The target is an Fe-S metabolism associated domain-containing protein from Planctomycetota.

Target sequence: MNSVQTRLDRIIGEFSDLDGREKLELLLDYANSLAPLSQEYQSRKVSEDRRVPECQTPVFLWAEVTNGMASLIAEVAPEAPTVKGFVAILAAAIDGQPAAAACLLPDNVLEQMGLADVLGILRTRGLRAIVGRVNRGILNEMKPHDHHDQRTM

Starting minibinder: SREERQARAAEELQKKEQELRKKIEKGEATFEDYQRELQELQEERKKGDFGPDDARRAKFLIVLLGRKIEQLERENQ

In silico complex, binder last:
């Protein structure tokens, strides 16, 4: 079992057997842990096309690899704290972990946490798109001859 | 009786939660407070005196306490 899946299994266990209200409260607690964008990423938000179009609320996402290690940087509109909480969970799972593990997030991680029923179909579709973008983004950052960020000191 | 132990466990859980949330709101909870409360809740769960709803509530509080411990570790470095 890779290090990212070990982290996800721990988080899935935290949600296990909670009722819907408790799951939402835990999601909000995770939302509070998502770091705000640095000034660098605020500038990049303006100049790069990083909005996740599958989400009705504004979500901006960078899945990056530095020295073989993944990081997830994101901004989520404050009116969507459940989306922010889920993004924070993904960051908690992949940050500082090997890129090879960080691009293998399960497509059904929401269902494993029992969040699909709590959040509804529209929100769930947007969150699955975020998972897919993280997986693809990390995988793309691992390719030879990709952007130089994964080669900087 | 089992029913009496269950009622006492429920009452103690509610009181513990209220006191803990107040302490968190005031910023008075320490790392050691959270560790002690977490350990106590884990031991109370092991006794099996909670009804199903209270057992779930105790688990939820345990999860939140663990996250507060992690938060304080980050802030105090």
């Amino acid at each position: 079992m890779n290090s990212v899946q070990t982290r996800l299994d721990r988080i899935i266990g935290e949600f296990s057997d909670l009722d819907g209200r408790e799951k939402l409260e835990l999601l909000l607690d995770y939302a509070n842990s998502l770091a705000p964008l640095s000034q660098e990423y605020q500038s990049r938000k303006v100049s790069e096309d990083r909005r996740v179009p599958e989400c009705q609320t504004p979500v901006f996402l960078w899945a990056e690899v530095t020295n073989g290690m993944a990081s997830l940087i994101a901004e989520v509109a404050p009116e969507a704290p459940t989306v922010k909480g889920f993004v924070a969970i993904l960051a908690a799972a992949i940050d500082g972990q090997p890129a090879a593990a960080a691009c293998l997030l399960p497509d059904n991680v929401l269902e494993q946490m029992g969040l699909a029923d709590v959040l509804g179909i529209l929100r769930t579709r947007g969150l699955r798109a975020i998972v897919g973008r993280v997986n693809r983004g990390i995988l793309n950052e691992m390719k030879p001859h990709d952007h130089h960020d994964q080669r900087t000191m | 009786s089992r029913e009496e132990r269950q009622a006492r466990a429920a009452e103690e859980l509610q009181k513990k939660e209220q006191e803990l949330r107040k302490k968190i709101e005031k910023g008075e909870a320490t790392f050691e407070d959270y560790q002690r409360e977490l350990q106590e809740l884990q031991e109370e769960r092991k006794k099996g005196d909670f009804g199903p709803d209270d057992a779930r509530r105790a688990k939820f509080l345990i999860v939140l306490l663990g996250r507060k411990i992690e938060q304080l570790e980050r802030e105090n470095q």

The structures and every effect on binding come from computed predictions of the interface, not from measurements.

## R57Q and L64F

What do R57Q and L64F, both in the binder's third helix, do to the starting design?

Predicted affinity falls sharply. Beforehand, R57 only grazes the target's E22 and L64 rests against the target's D29, whereas the mutant cannot be placed reliably. Losing a positive charge near an acidic surface could hurt, as could fitting a bulky ring into leucine's place, but the two effects are not separated.

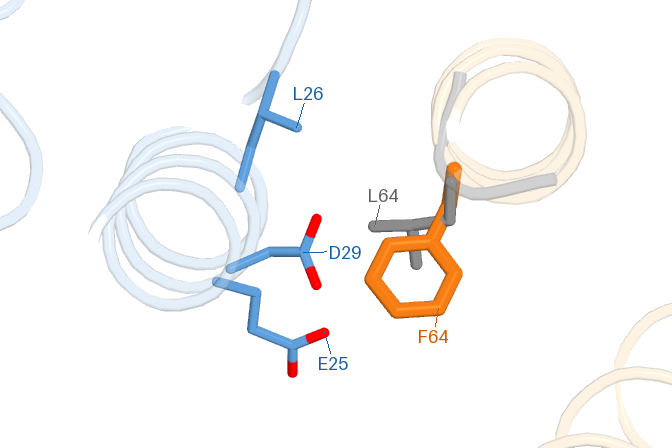
L64F beside target residues E25, L26 and D29, with the old side chain in gray, the new one in orange and the target's residues in blue. Only one of the repeated predictions is pictured each time, with dashes for its possible hydrogen bonds; the text follows the consensus of the predictions, so the two can differ.

## I69A

How does the starting design respond to I69A, further along the third helix?

The mutant is predicted to bind far worse. I69 has no lasting contact with the target, yet trimming it to alanine leaves the binding pose uncertain. The contacts do not explain this result.

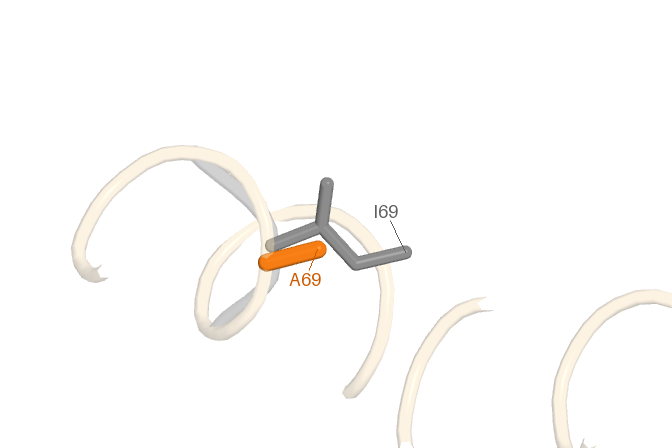
I69A overlaid on the earlier design's pose, with no target residue close enough to draw.

## L65F

What happens when L65F puts an aromatic ring into the same helix?

Predicted affinity stays about the same. Neither leucine nor phenylalanine engages the target steadily here, and the position seems to have room for either. The starting design remains the running best.

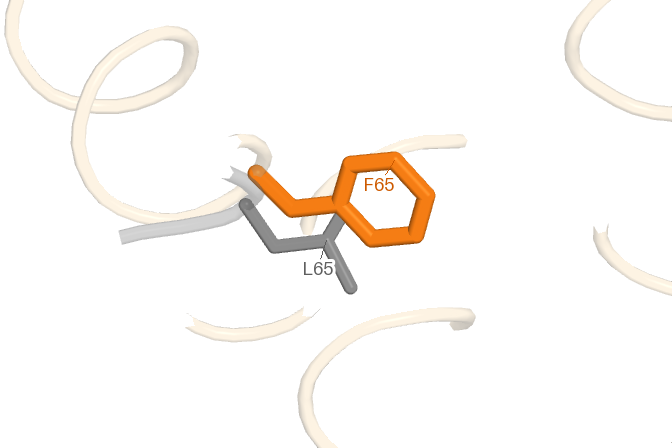
L65F, with no target residue near enough to show.

## Y34L

What is the effect of Y34L, in the binder's second helix?

It is computed to be strongly unfavorable. Y34 makes no regular contact with the target, so no lost interaction accounts for the mutant's lack of a dependable pose. The tyrosine may support the binder's own fold, though that is only an inference.

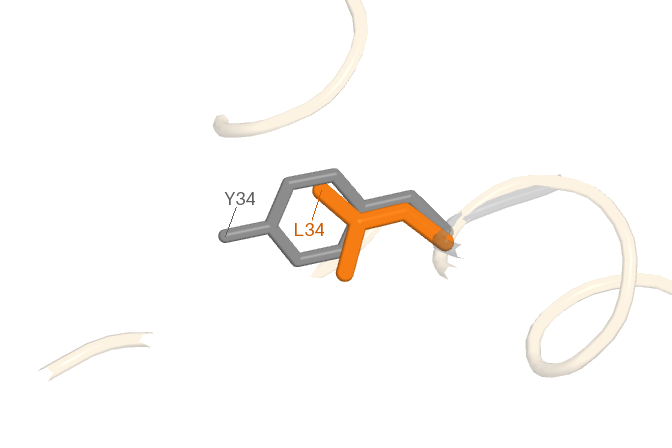
Y34L laid onto the earlier design's pose, with no target residue within drawing range.

## R67F

How does R67F, in the third helix, fare?

It comes out far behind in the prediction. R67 forms a salt bridge with the target's D29, and it both hydrogen-bonds to and lies against the target's Y30. With F67, no convincing complex emerges. Phenylalanine could in principle pack against a tyrosine, but it has neither a charge nor a hydrogen-bond donor, which suggests that arginine's polar tip matters here.

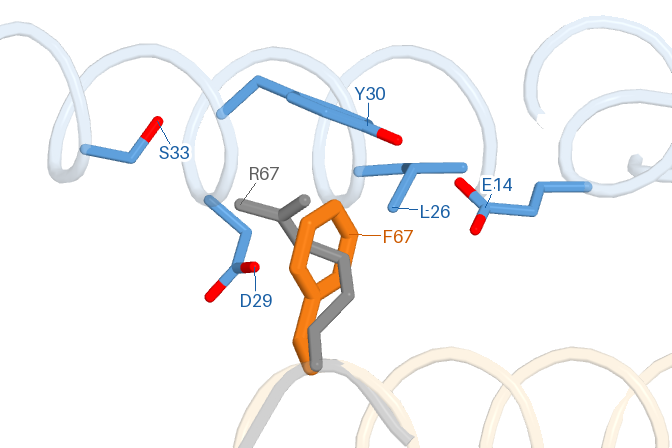
R67F on the earlier design's pose, with target residues E14, L26, D29, Y30 and S33.

## R57H, K59L and K68L

What follows from combining R57H, K59L and K68L in the third helix?

Predicted affinity decreases greatly. In the running best, K59 hydrogen-bonds to the target's backbone at G13 and S16, K68 pairs with the target's D29, and R57 brushes the target's E22. The mutant has no well-defined pose. Since histidine is mostly neutral, it gives up as many as three positive charges facing an acidic site. That is a plausible cause, but no single mutation can be blamed.

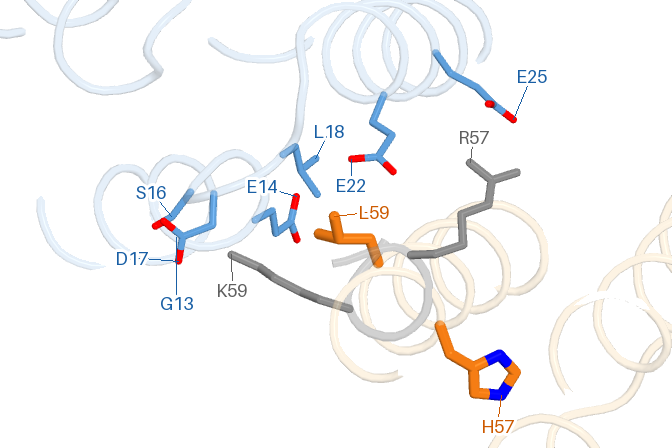
K59L and R57H overlaid on the earlier pose, near target residues including G13, S16, E22 and E25.

## F60W, R67M and K68R

Where do the third-helix mutations F60W, R67M and K68R leave the design?

It is predicted to bind much worse. F60 originally nestles against the target's L18, E22 and E25, while R67 and K68 both form salt bridges with the target's D29. The mutant's placement is too uncertain to assign contacts. Tryptophan may be too large, and methionine, like phenylalanine before it, lacks the polar end of R67. K68R keeps its charge, but its own effect is unknown.

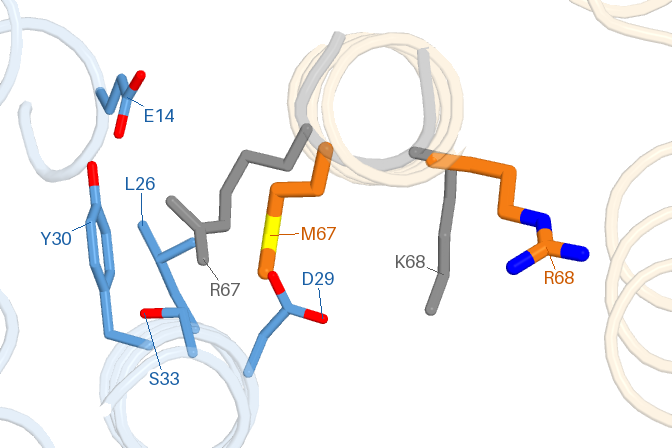
R67M and K68R set on the earlier pose, with target residues E14, L26, D29, Y30 and S33.

## R56Y, R57K and K59R

What about R56Y, R57K and K59R, clustered early in the third helix?

Together they are computed to be highly unfavorable. R56 lies against the target's D17, L18 and E22 and makes salt bridges with its D19 and E22. Neither these contacts nor those of R57 and K59 can be followed into the mutant, which finds no reliable pose. Because R57K and K59R preserve charge, the loss of R56 is the natural suspect, although it is not tested alone.

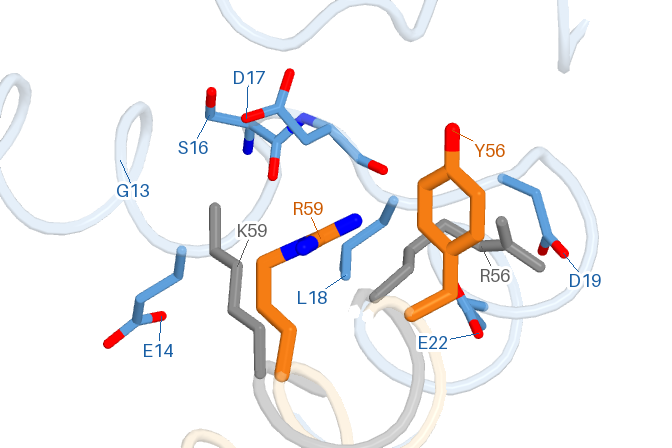
R56Y and K59R on the earlier pose, with target residues including G13, S16, D17, D19 and E22.

## R21K

Does R21K, in the binder's first helix, make a difference?

Predicted affinity is essentially unchanged. R21 forms a salt bridge with the target's E25, while the shorter lysine keeps no steady hold on the target. That bridge therefore seems to add little, at least while a positive charge remains. The starting design is still the running best.

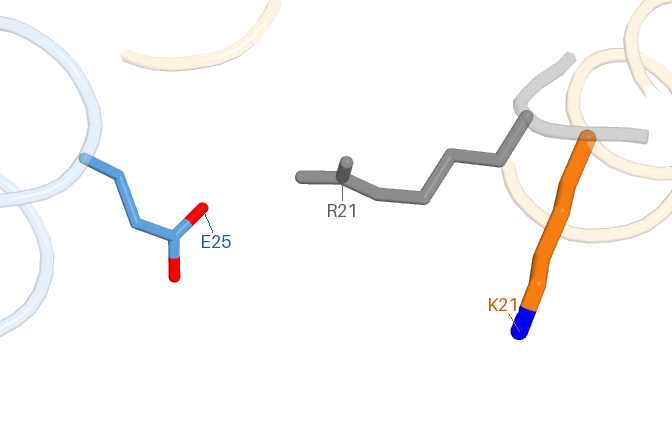
R21K with the target's E25.

## R57H and E75R

What comes of pairing R57H with E75R, toward opposite ends of the third helix?

Predicted affinity rises sharply, and this mutant becomes the running best. Where R57 only skims the target's E22, H57 makes a hydrogen bond to it, perhaps because the compact ring holds a donor at a suitable distance. Position 75 has no persistent target contact before or after, but turning a negative charge positive could improve long-range attraction to the acidic site. Either mutation, or both, may be responsible.

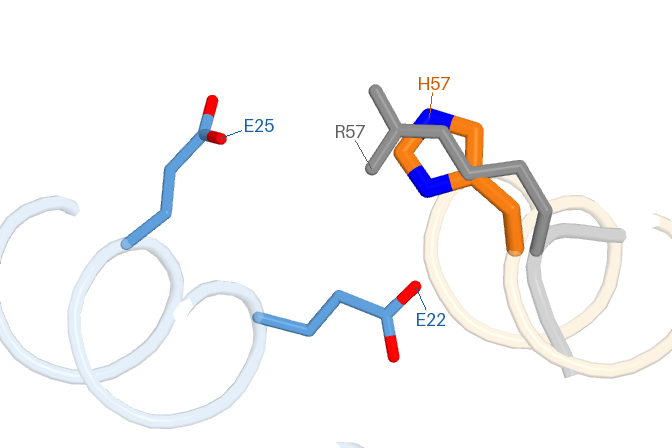
R57H with the target's E22 and E25.

## K59P and F60N

How does the new running best take K59P and F60N, neighbors in the third helix?

The mutant falls far behind in the prediction. K59 donates hydrogen bonds to the target's backbone and F60 covers the target's L18, but with the replacements no trustworthy pose appears. Proline cannot donate those bonds and tends to disrupt helices, while asparagine offers little nonpolar surface. Either could account for the loss.

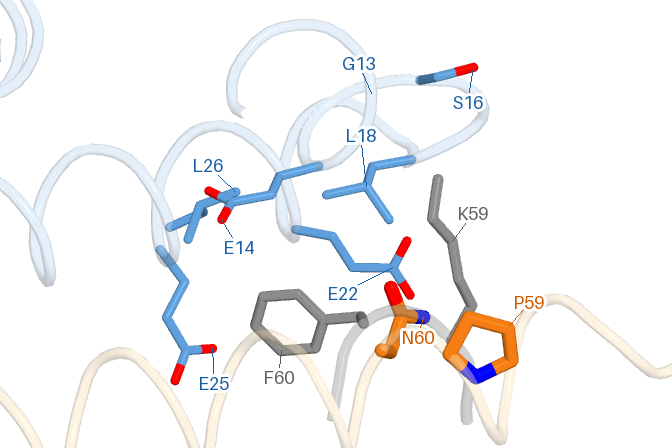
F60N and K59P laid onto the earlier pose, with target residues including G13, S16, L18, E22 and E25.

## G51A and H57R

What if G51A, in a binder loop, comes with H57R, which restores the original arginine?

Predicted affinity decreases steeply. R57 now forms a salt bridge with the target's E22 in place of histidine's hydrogen bond, and position 51 has no stable target contact either way, so the contacts offer no clear explanation. Histidine may suit the site better, or the loop may need glycine's backbone freedom. The running best keeps G51 and H57.

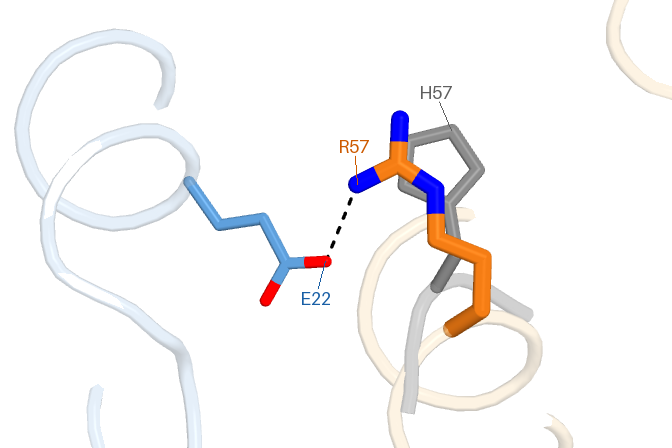
H57R with the target's E22.

## E37V

What does E37V do in the binder's second helix?

The mutant is predicted to bind better and takes over as the running best. Neither E37 nor V37 touches the target consistently, and elsewhere the binder's K68 loses its salt bridge with the target's D29. The gain is thus not evident from the contacts. Removing a negative charge might ease repulsion from the acidic site.

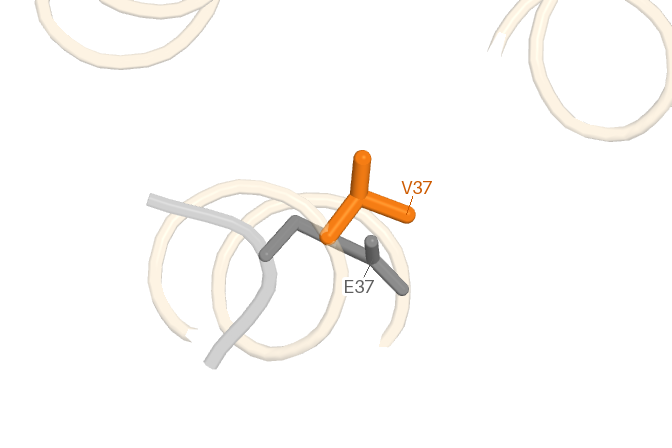
E37V, with no target residue close enough to appear.

## K59A

What is the result of K59A alone, in the third helix?

Predicted affinity falls a long way. K59 hydrogen-bonds to the backbone of the target's G13 and S16, where a helix gives way to a loop, and the alanine mutant cannot be positioned with confidence. Exposed carbonyls at a helix end suit a long, positively charged donor, a role that a methyl group cannot fill. The same loss may have contributed in the mutants carrying K59L and K59P.

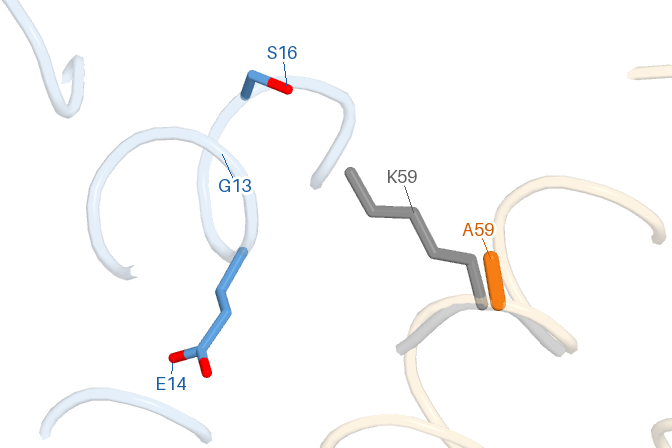
K59A with target residues G13, E14 and S16.

## A10G, L20M and I69A

How do A10G and L20M in the first helix combine with I69A in the third?

The mutant comes out ahead in the prediction, and all three mutations join the running best. None of these positions holds a steady target contact before or after, but the interface shifts elsewhere. The binder's K68 regains its salt bridge with the target's D29, its Q71 adds a hydrogen bond to the same aspartate, and its L64 stops touching the target's L26.

A small adjustment in how the helices sit could be the cause, though no one mutation can be credited. I69A alone is computed to be very unfavorable in the starting design, so its effect appears to depend on the surrounding sequence.

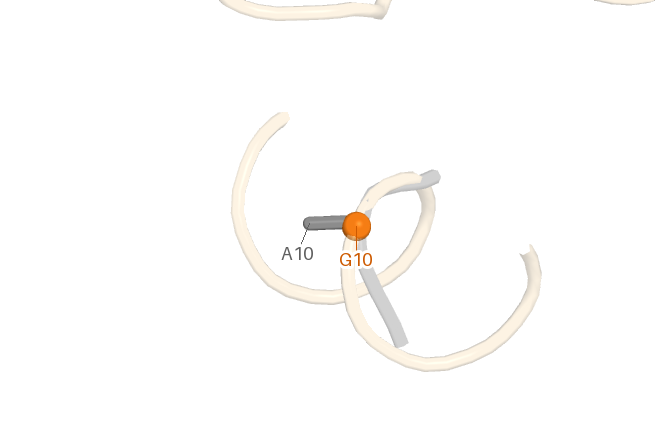
A10G, with no target residue near enough to be drawn.

## K59R

What does K59R do by itself in the third helix?

The mutant comes out about level in the prediction, so the running best keeps lysine. Arginine makes the same hydrogen bonds to the backbone of the target's G13 and S16. Set beside K59A, this suggests that the position needs a long, positive donor and accepts either one.

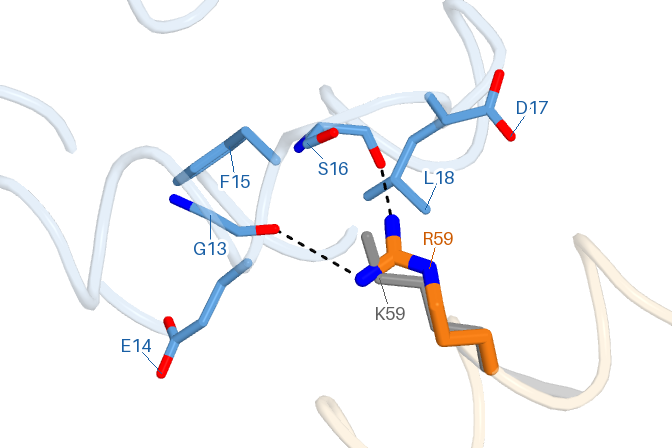
K59R with target residues G13, E14, F15, S16, D17 and L18.

## The overall best

Which design leads in the end?

It carries A10G, L20M, E37V, R57H, I69A and E75R. It is predicted to bind far better than the starting design, and its interface is modelled with confidence.

Final sequence: SREERQARAGEELQKKEQEMRKKIEKGEATFEDYQRVLQELQEERKKGDFGPDDARHAKFLIVLLGRKAEQLERRNQ

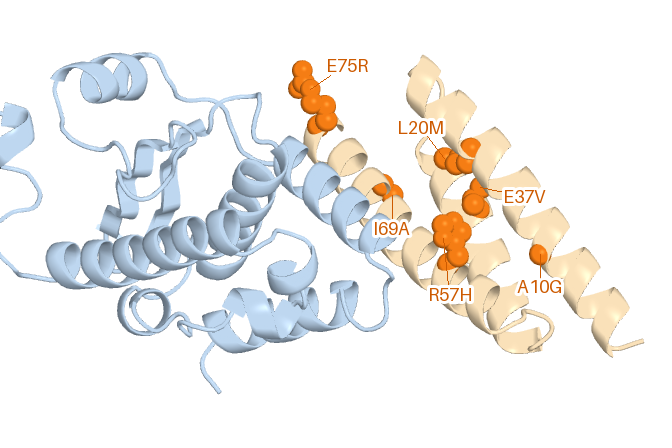
The whole final complex, with the target in pale blue, the binder in pale orange and the side chains that differ from the start as orange spheres.

## What the target wants

What do the predictions favor in a binder for this site?

They favor a helix that presents positive charges and hydrogen-bond donors around a small nonpolar patch. On the binder, R56 pairs with the target's D19 and E22, lysine or arginine at 59 reaches the target's backbone at G13 and S16, and R67 engages the target's D29 and Y30. Among these, F60 lies on the target's L18, E22 and E25, V63 on its E14 and L26, and L64 on its E25 and D29. The best design also offers H57 to the target's E22, and K68 and Q71 to its D29. The salt bridge from the binder's R21 appears dispensable.

Away from the interface, the predictions seem to favor fewer acidic residues on the binder, and positions with no direct contact can matter greatly. They disfavor alanine at binder position 59, phenylalanine at 67 and leucine at 34. Every mutant that replaces the binder's R56, F60 or L64 is also predicted to bind far worse, so keeping them is the cautious choice, although each is changed only alongside other mutations.